Target, a bacterial orphan protein (possibly a single domain of it): MNRKVRGSNFMVTSNFWNNEFPDGEYSKSADEMQYINRILSTVAAQDIPAEKRGQVADYILFSLRHETIESAFKDKLEYLLVQLQEFQAK

Starting binder, a 114-residue nanobody (VHH): DVQLQESGGGLVQAGGSLRLSCAASGSLLSFVNVGWWRQAPGKEREFVARIRDDGDIGLADSVKGRFTISIDSAENTLALQMNRLKPEDTAVYYCFALGRGSYWGQGTQVTVSS

A model of the two together, with the target as the first chain:
């Protein structure tokens, strides 16, 4: 199914969330992480399914500490992480 | 688990300077980034400045050239030097650290009078 977000580079579907953030722990290659990071840099926290927000926050934190990321994506991922962590703190 | 405590806020005339400090209970270099956000009355909290664990510095466009952010690793304190202050810089300033959670200080009031 197509991955599109209206007014951005991608539309994100429920298949993306289940495929990239399945139940359980899965390792990701650098290429997979770069793909996911690009998509996440276009997404607002409220667009992430509630049941996936914890996994996505953990992933972003890991990615920020493990990967070399272009500065523009990094700033967006950091902002998204703050928003996700504030959602979970409420 | 992480405690952040700001100091250095106050009243200052336009064109003046203030230096904010933030003391942390844990190592500031253990976070993804540490920094300052501010909130003016009736507005959303907005980003001001951050420093990453690799030393990379980011500043909001509205404060570039006027504000400087730094870490004193020996004292484990984060500082924000604010020069050429304007009335629109009036806000509560929050120390912030990004890690396993978002950690915020209680805030310190900065008021810039014309």
């Amino acid at each position: 199914m197509n991955r599109k977000v209206r007014g951005s580079n991608f539309m994100v579907t429920s298949n993306f969330w289940n495929n990239e953030f399945p139940d359980g722990e899965y390792s990701k290659s650098a290429d997979e992480m770069q793909y996911i990071n690009r998509i996440l840099s276009t997404v607002a926290a409220q667009d992430i399914p509630a049941e996936k927000r914890g996994q996505v926050a953990d992933y972003i934190l890991f990615s920020l500490r493990h990967e070399t990321i272009e500065s523009a994506f990094k700033d967006k991922l950091e902002y998204l992480l703050v928003q996700l962590q504030e959602f979970q703190a409420k | 688990d992480v405690q952040l405590q700001e100091s250095g806020g106050g009243l200052v005339q336009a064109g003046g300077s203030l230096r904010l400090s933030c003391a942390a209970s844990g190592s500031l270099l253990s976070f993804v980034n540490v920094g300052w956000w501010r909130q003016a009355p009736g507005k959303e909290r907005e980003f001001v400045a951050r420093i990453r664990d690799d030393g990379d510095i980011g500043l909001a466009d509205s404060v570039k050239g006027r504000f400087t952010i730094s870490i004193d690793s020996a004292e484990n304190t984060l500082a924000l030097q604010m020069n050429r202050l304007k009335p629109e810089d009036t806000a509560v300033y929050y120390c912030f650290a990004l890690g396993r959670g978002s950690y915020w200080g209680q805030g310190t009031q900065v008021t810039v009078s014309s």

The site was a helical surface of the target, where acidic D75 and E78 lay beside a nonpolar patch formed by L64, Y79, L81 and V82, with polar Q85 and E86 further along. The nanobody met the acidic residues mainly with its CDR1 and CDR2 loops, and L81, V82 and Q85 with CDR3. Its framework residues W37 and W104 contacted target Y79 and E86, respectively. Numbering is sequential along each chain and follows no antibody scheme.

All structures and binding outcomes described here were computed predictions, and none was measured. Each variant was made from the best design so far, called the template, and compared with it.

## Variant 1: V32→T

Introduced into CDR1, V32→T gave a predicted affinity that was severely compromised. In the template, V32 rested against target L64, R65 and E78, whereas the variant could not be placed reliably on the target. Threonine has nearly the shape of valine but exchanges a methyl group for a hydroxyl, which suggested that polarity was poorly tolerated beside L64.

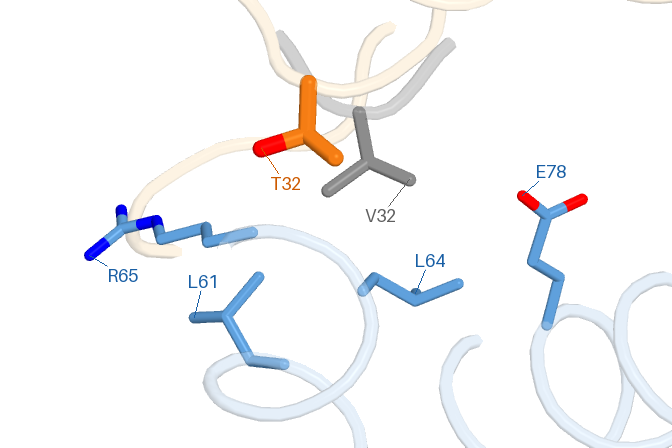
Binder V32→T, with the old side chain in gray, the new one in orange, and target L61, L64, R65 and E78 in blue. Each close-up shows one of several predicted models, with close polar atoms joined by dashes; the text counts only contacts that most of the models share.

## Variant 2: R52→E + G101→V

The pair R52→E + G101→V appeared to hurt modelled binding badly. R52 in CDR2 had formed salt bridges with target D75 and E78, while G101 in CDR3 only grazed target Q85. The variant had no dependable binding geometry. Placing a negative charge against acidic residues was the likelier cause, although this variant did not separate the replacements.

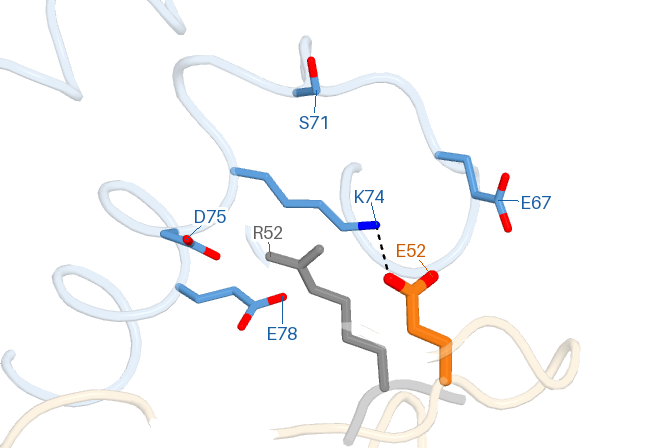
Binder R52→E with target E67, S71, K74, D75 and E78.

## Variant 3: F96→R

F96→R yielded a binder predicted to grip the target far less firmly than the template did. The F96 ring in CDR3 had lain against target V82, and no convincing complex emerged with arginine. A flexible, charged side chain was probably a poor cover for this nonpolar surface.

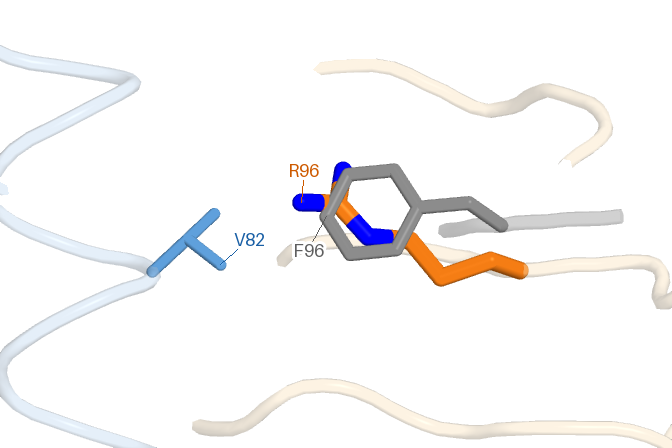
Binder F96→R beside target V82.

## Variant 4: N33→F

For N33→F, the prediction was a large reduction in binding. N33 in CDR1 had formed a hydrogen bond with target E78, but the variant's position on the target was uncertain. Phenylalanine cannot supply that bond, and its bulky nonpolar ring may have left the carboxylate partly buried without a partner.

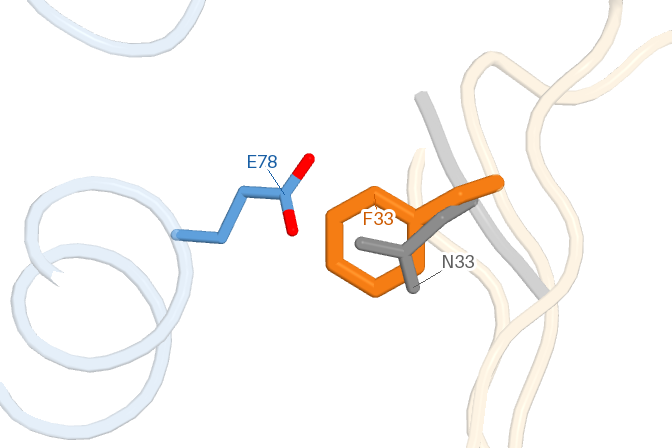
Binder N33→F beside target E78.

## Variant 5: S102→Y

With S102→Y, computed binding came out much weaker than for the template. S102 in CDR3 had hydrogen-bonded to target Q85 through its backbone and its side chain. No new contacts could be assigned with confidence. Tyrosine retains a hydroxyl but carries it at the end of a large ring, which may not have fitted so close to the helix.

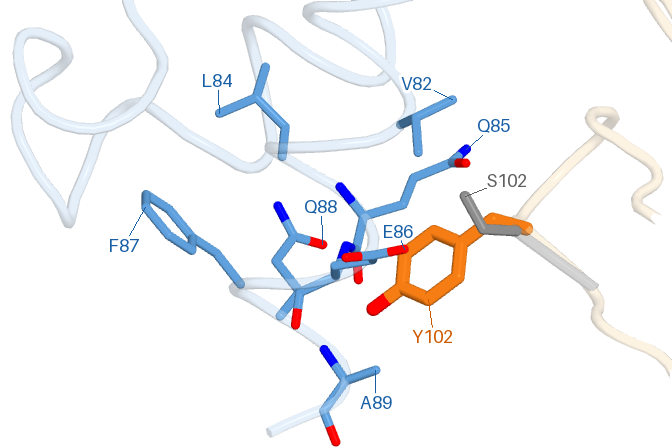
Binder S102→Y, laid onto the template's pose, with target residues including V82, Q85 and E86.

## Variant 6: S30→G

Introduced into CDR1, S30→G improved the predicted affinity. The S30 backbone had formed a hydrogen bond with target R65, whereas glycine made no persistent contact with the target. The contacts therefore did not explain the gain, though the backbone freedom of glycine may have let the loop settle more favorably. The replacement was carried into the template.

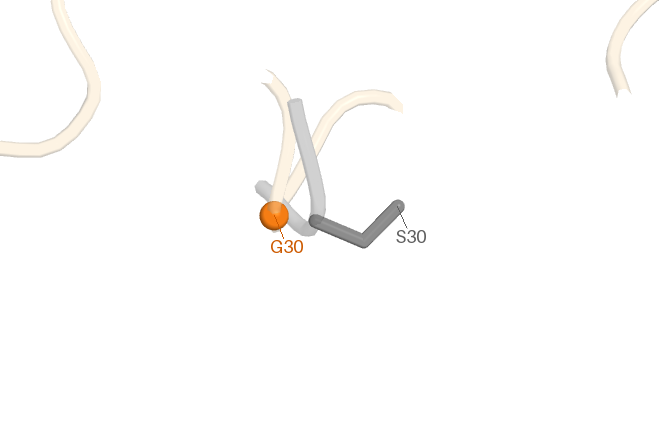
Binder S30→G, with no target residue near enough to be drawn.

## Variant 7: S102→D

S102→D seemed to hurt predicted binding severely. Serine had hydrogen-bonded to target Q85, and the aspartate variant lacked a well-defined position at the site. Aspartate is fairly small, so charge was a more plausible cause than bulk: it would bring a carboxylate near target E86, and its side chain cannot ordinarily donate a hydrogen bond.

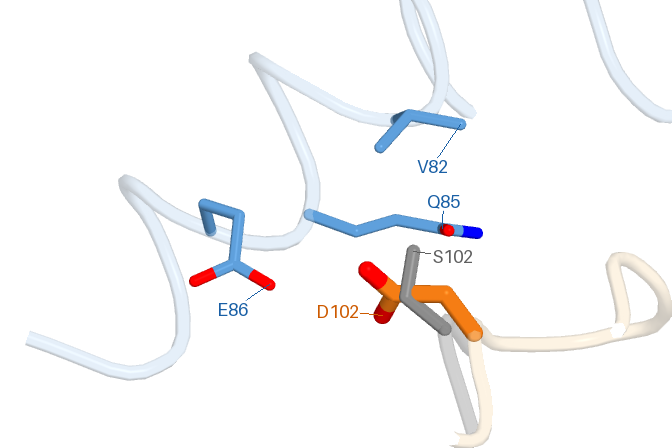
Binder S102→D with target V82, Q85 and E86.

## Variant 8: V32→R + L98→I

V32→R + L98→I produced a binder expected to hold the target much less firmly than the template. V32 had contacted target L64 and E78, and L98 in CDR3 had nestled among target E78, L81 and V82. The modelled complex was too uncertain to interpret. Arginine added length and charge, while isoleucine moved a branch toward the backbone, and either change or both could have spoiled the packing.

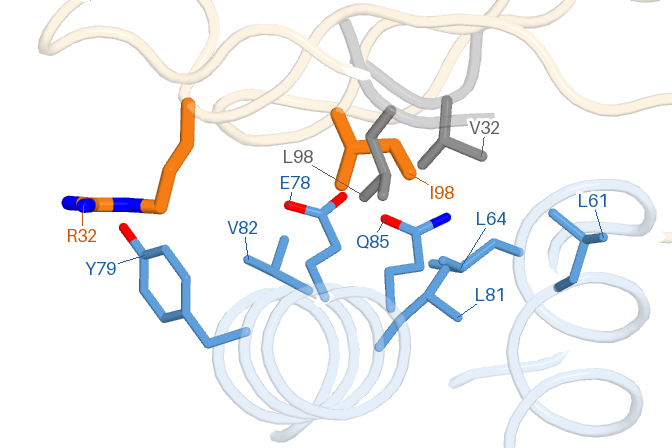
Binder V32→R + L98→I with target residues including L64, E78, L81 and V82.

## Variant 9: R52→G

The prediction for R52→G was sharply reduced binding. Arginine had lain along target K74 and formed salt bridges with D75 and E78, and without it no reliable complex was obtained. Because glycine removes the side chain without adding a negative charge, the result suggested that the arginine contacts themselves mattered, although a looser CDR2 could also have contributed.

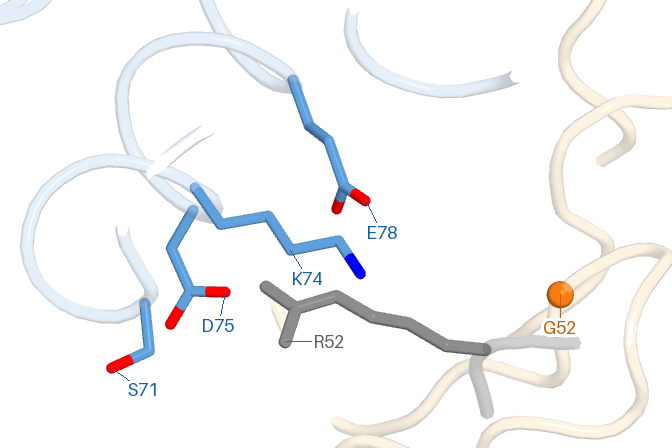
Binder R52→G with target S71, K74, D75 and E78.

## Variant 10: L98→M

With L98→M, modelled binding came out far weaker than for the template. Leucine had fitted against target E78, L81 and V82, whereas the contacts of methionine could not be established. Both residues are nonpolar and similar in size, so this patch appeared to depend on the particular branched shape of leucine.

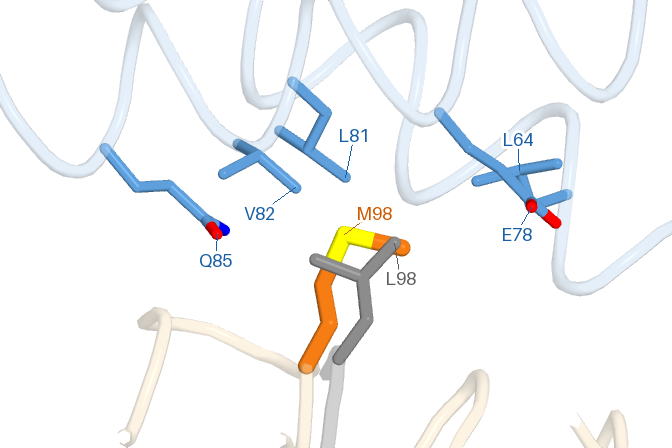
Binder L98→M with target L64, E78, L81, V82 and Q85.

## Variant 11: N33→H + G101→Y

Introduced together, N33→H + G101→Y gave an improved predicted affinity. H33 preserved the hydrogen bond to target E78 and also packed against that residue. Y101, like the glycine before it, only brushed target Q85. Elsewhere, a salt bridge that binder R50 had made with target E78 in the template was lost.

Histidine offers a ring that can also hydrogen-bond, which could explain why it fared differently from phenylalanine at position 33. Neither replacement was tested alone, however, so the gain could not be assigned to either. Both joined G30 in the template.

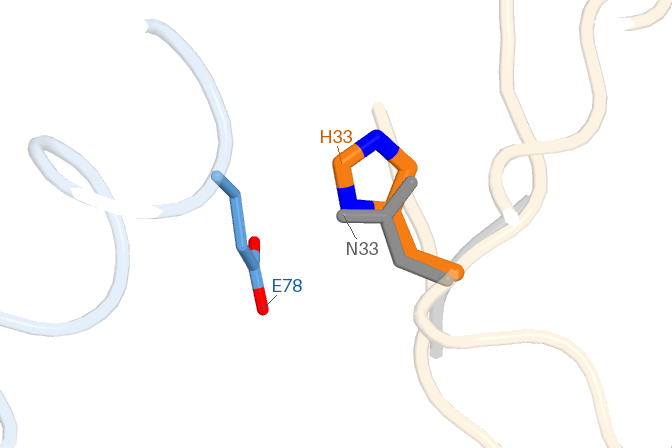
Binder N33→H beside target E78.

## Variant 12: R50→S

R50→S appeared to do major harm to computed binding. R50 in CDR2 had retained a salt bridge with target D75, and the serine variant found no clear placement. Serine is short and uncharged, so the loss suggested that the acidic patch needed R50 even with R52 still present.

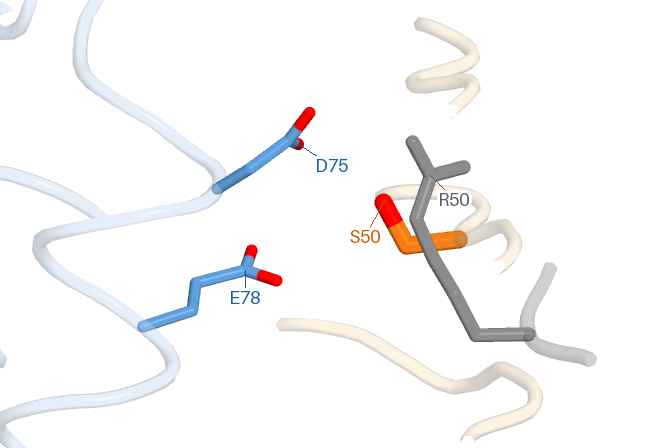
Binder R50→S with target D75 and E78.

## Variant 13: L98→V

L98→V yielded a binder with a far weaker predicted grip than the template. No trustworthy arrangement replaced the packing of leucine against target E78, L81 and V82. Valine is shorter and probably could not reach as far into the patch. Together with the methionine result, this pointed to a requirement for shape as well as hydrophobicity.

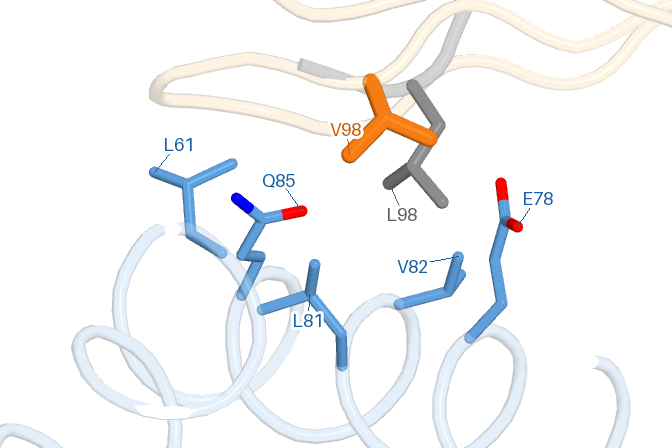
Binder L98→V with target L61, E78, L81, V82 and Q85.

## Variant 14: R100→Y

For R100→Y in CDR3, the prediction was reduced binding, though less drastically than in the preceding losses. Tyrosine kept the backbone hydrogen bond that arginine had made to target Q85 and added packing against target L61. These contacts did not account for the decline, and they showed that an added contact need not improve a design.

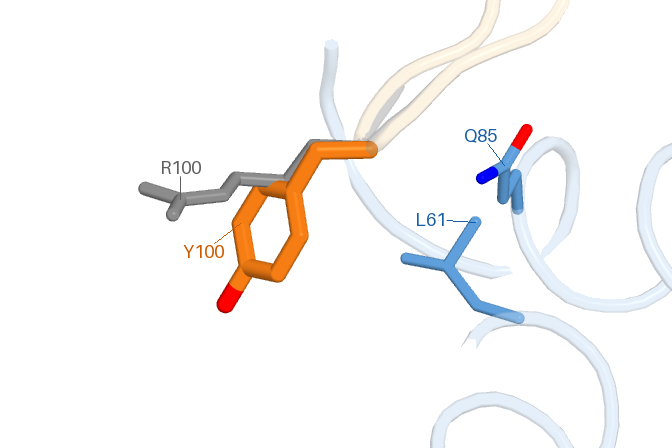
Binder R100→Y with target L61 and Q85.

## Variant 15: F96→Y

With F96→Y, predicted binding came out much weaker than for the template. Phenylalanine had covered target V82, whereas the variant could not be positioned with any certainty. Tyrosine differs only by a hydroxyl, which may have been crowded or buried without a partner. As with arginine, a more polar side chain seemed unsuited to this contact.

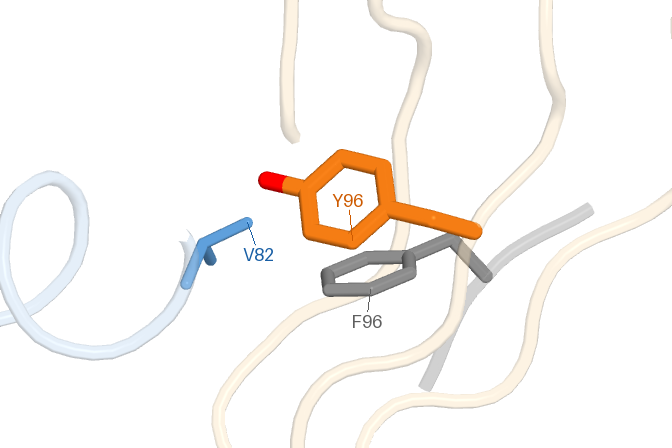
Binder F96→Y beside target V82.

## Variant 16: S102→N

Introduced into CDR3, S102→N improved the computed affinity. Serine had bonded only to target Q85. Asparagine hydrogen-bonded to Q85, E86 and the backbone of V82, and it also packed against V82. The backbone hydrogen bonds from binder positions 99, 100 and 102 to Q85 were lost in the exchange.

A compact, neutral amide can donate hydrogen bonds without the charge of aspartate or the bulk of tyrosine, which plausibly explained the different outcomes at this position. The replacement was kept.

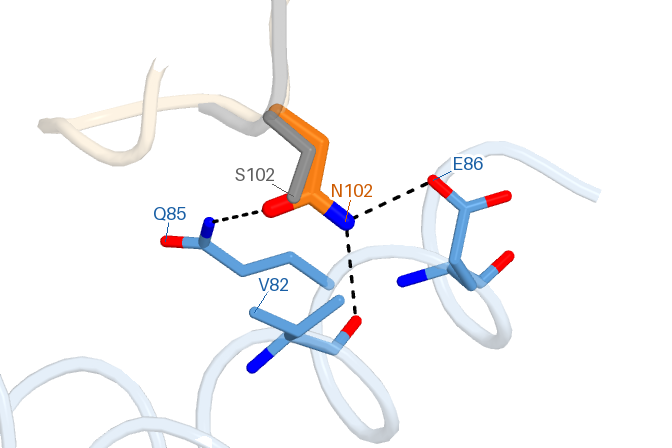
Binder S102→N with target V82, Q85 and E86.

## Final design and the preferences of the target

The best design overall carried S30→G + N33→H + G101→Y + S102→N. It was predicted to bind far better than the starting nanobody, and its interface was modelled with confidence.

Final sequence: DVQLQESGGGLVQAGGSLRLSCAASGSLLGFVHVGWWRQAPGKEREFVARIRDDGDIGLADSVKGRFTISIDSAENTLALQMNRLKPEDTAVYYCFALGRYNYWGQGTQVTVSS

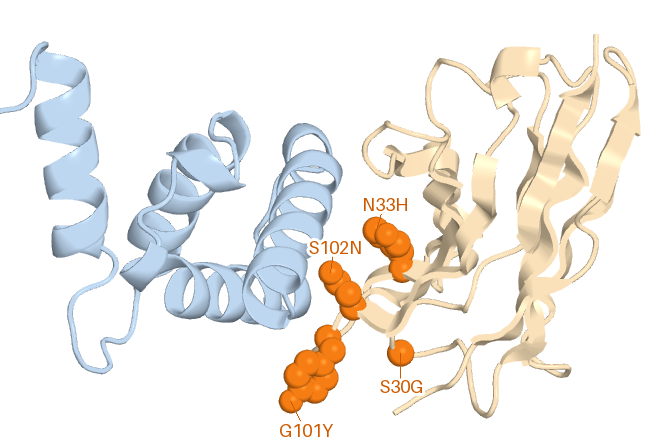
The whole final complex, with the target in pale blue, the binder in pale orange, and the side chains that differ from the start as orange spheres.

At the acidic patch, the predictions favored long, positively charged side chains, with binder R50 paired with target D75, and R52 with D75 and E78. They also favored a hydrogen-bonding partner for E78 at binder position 33, where histidine did best, though only tested together with Y101. Designs that removed either arginine or placed phenylalanine at 33 fared much worse.

At the nonpolar patch, the predictions favored closely fitting hydrophobic residues: binder V32 against target L64, F96 against V82, and L98 against L81 and V82. Added polarity at 32 or 96 and altered shape at 98 were changes to avoid, even when they looked conservative. Binder W37 lay against target Y79 and V82, and W104 bonded to E86, but neither was varied.

Near target Q85 and E86, the predictions favored a compact, neutral hydrogen-bond donor at binder position 102, with asparagine ahead of serine and both well ahead of aspartate and tyrosine. They also preferred arginine to tyrosine at binder position 100 and glycine to serine at 30, for reasons the contacts did not reveal.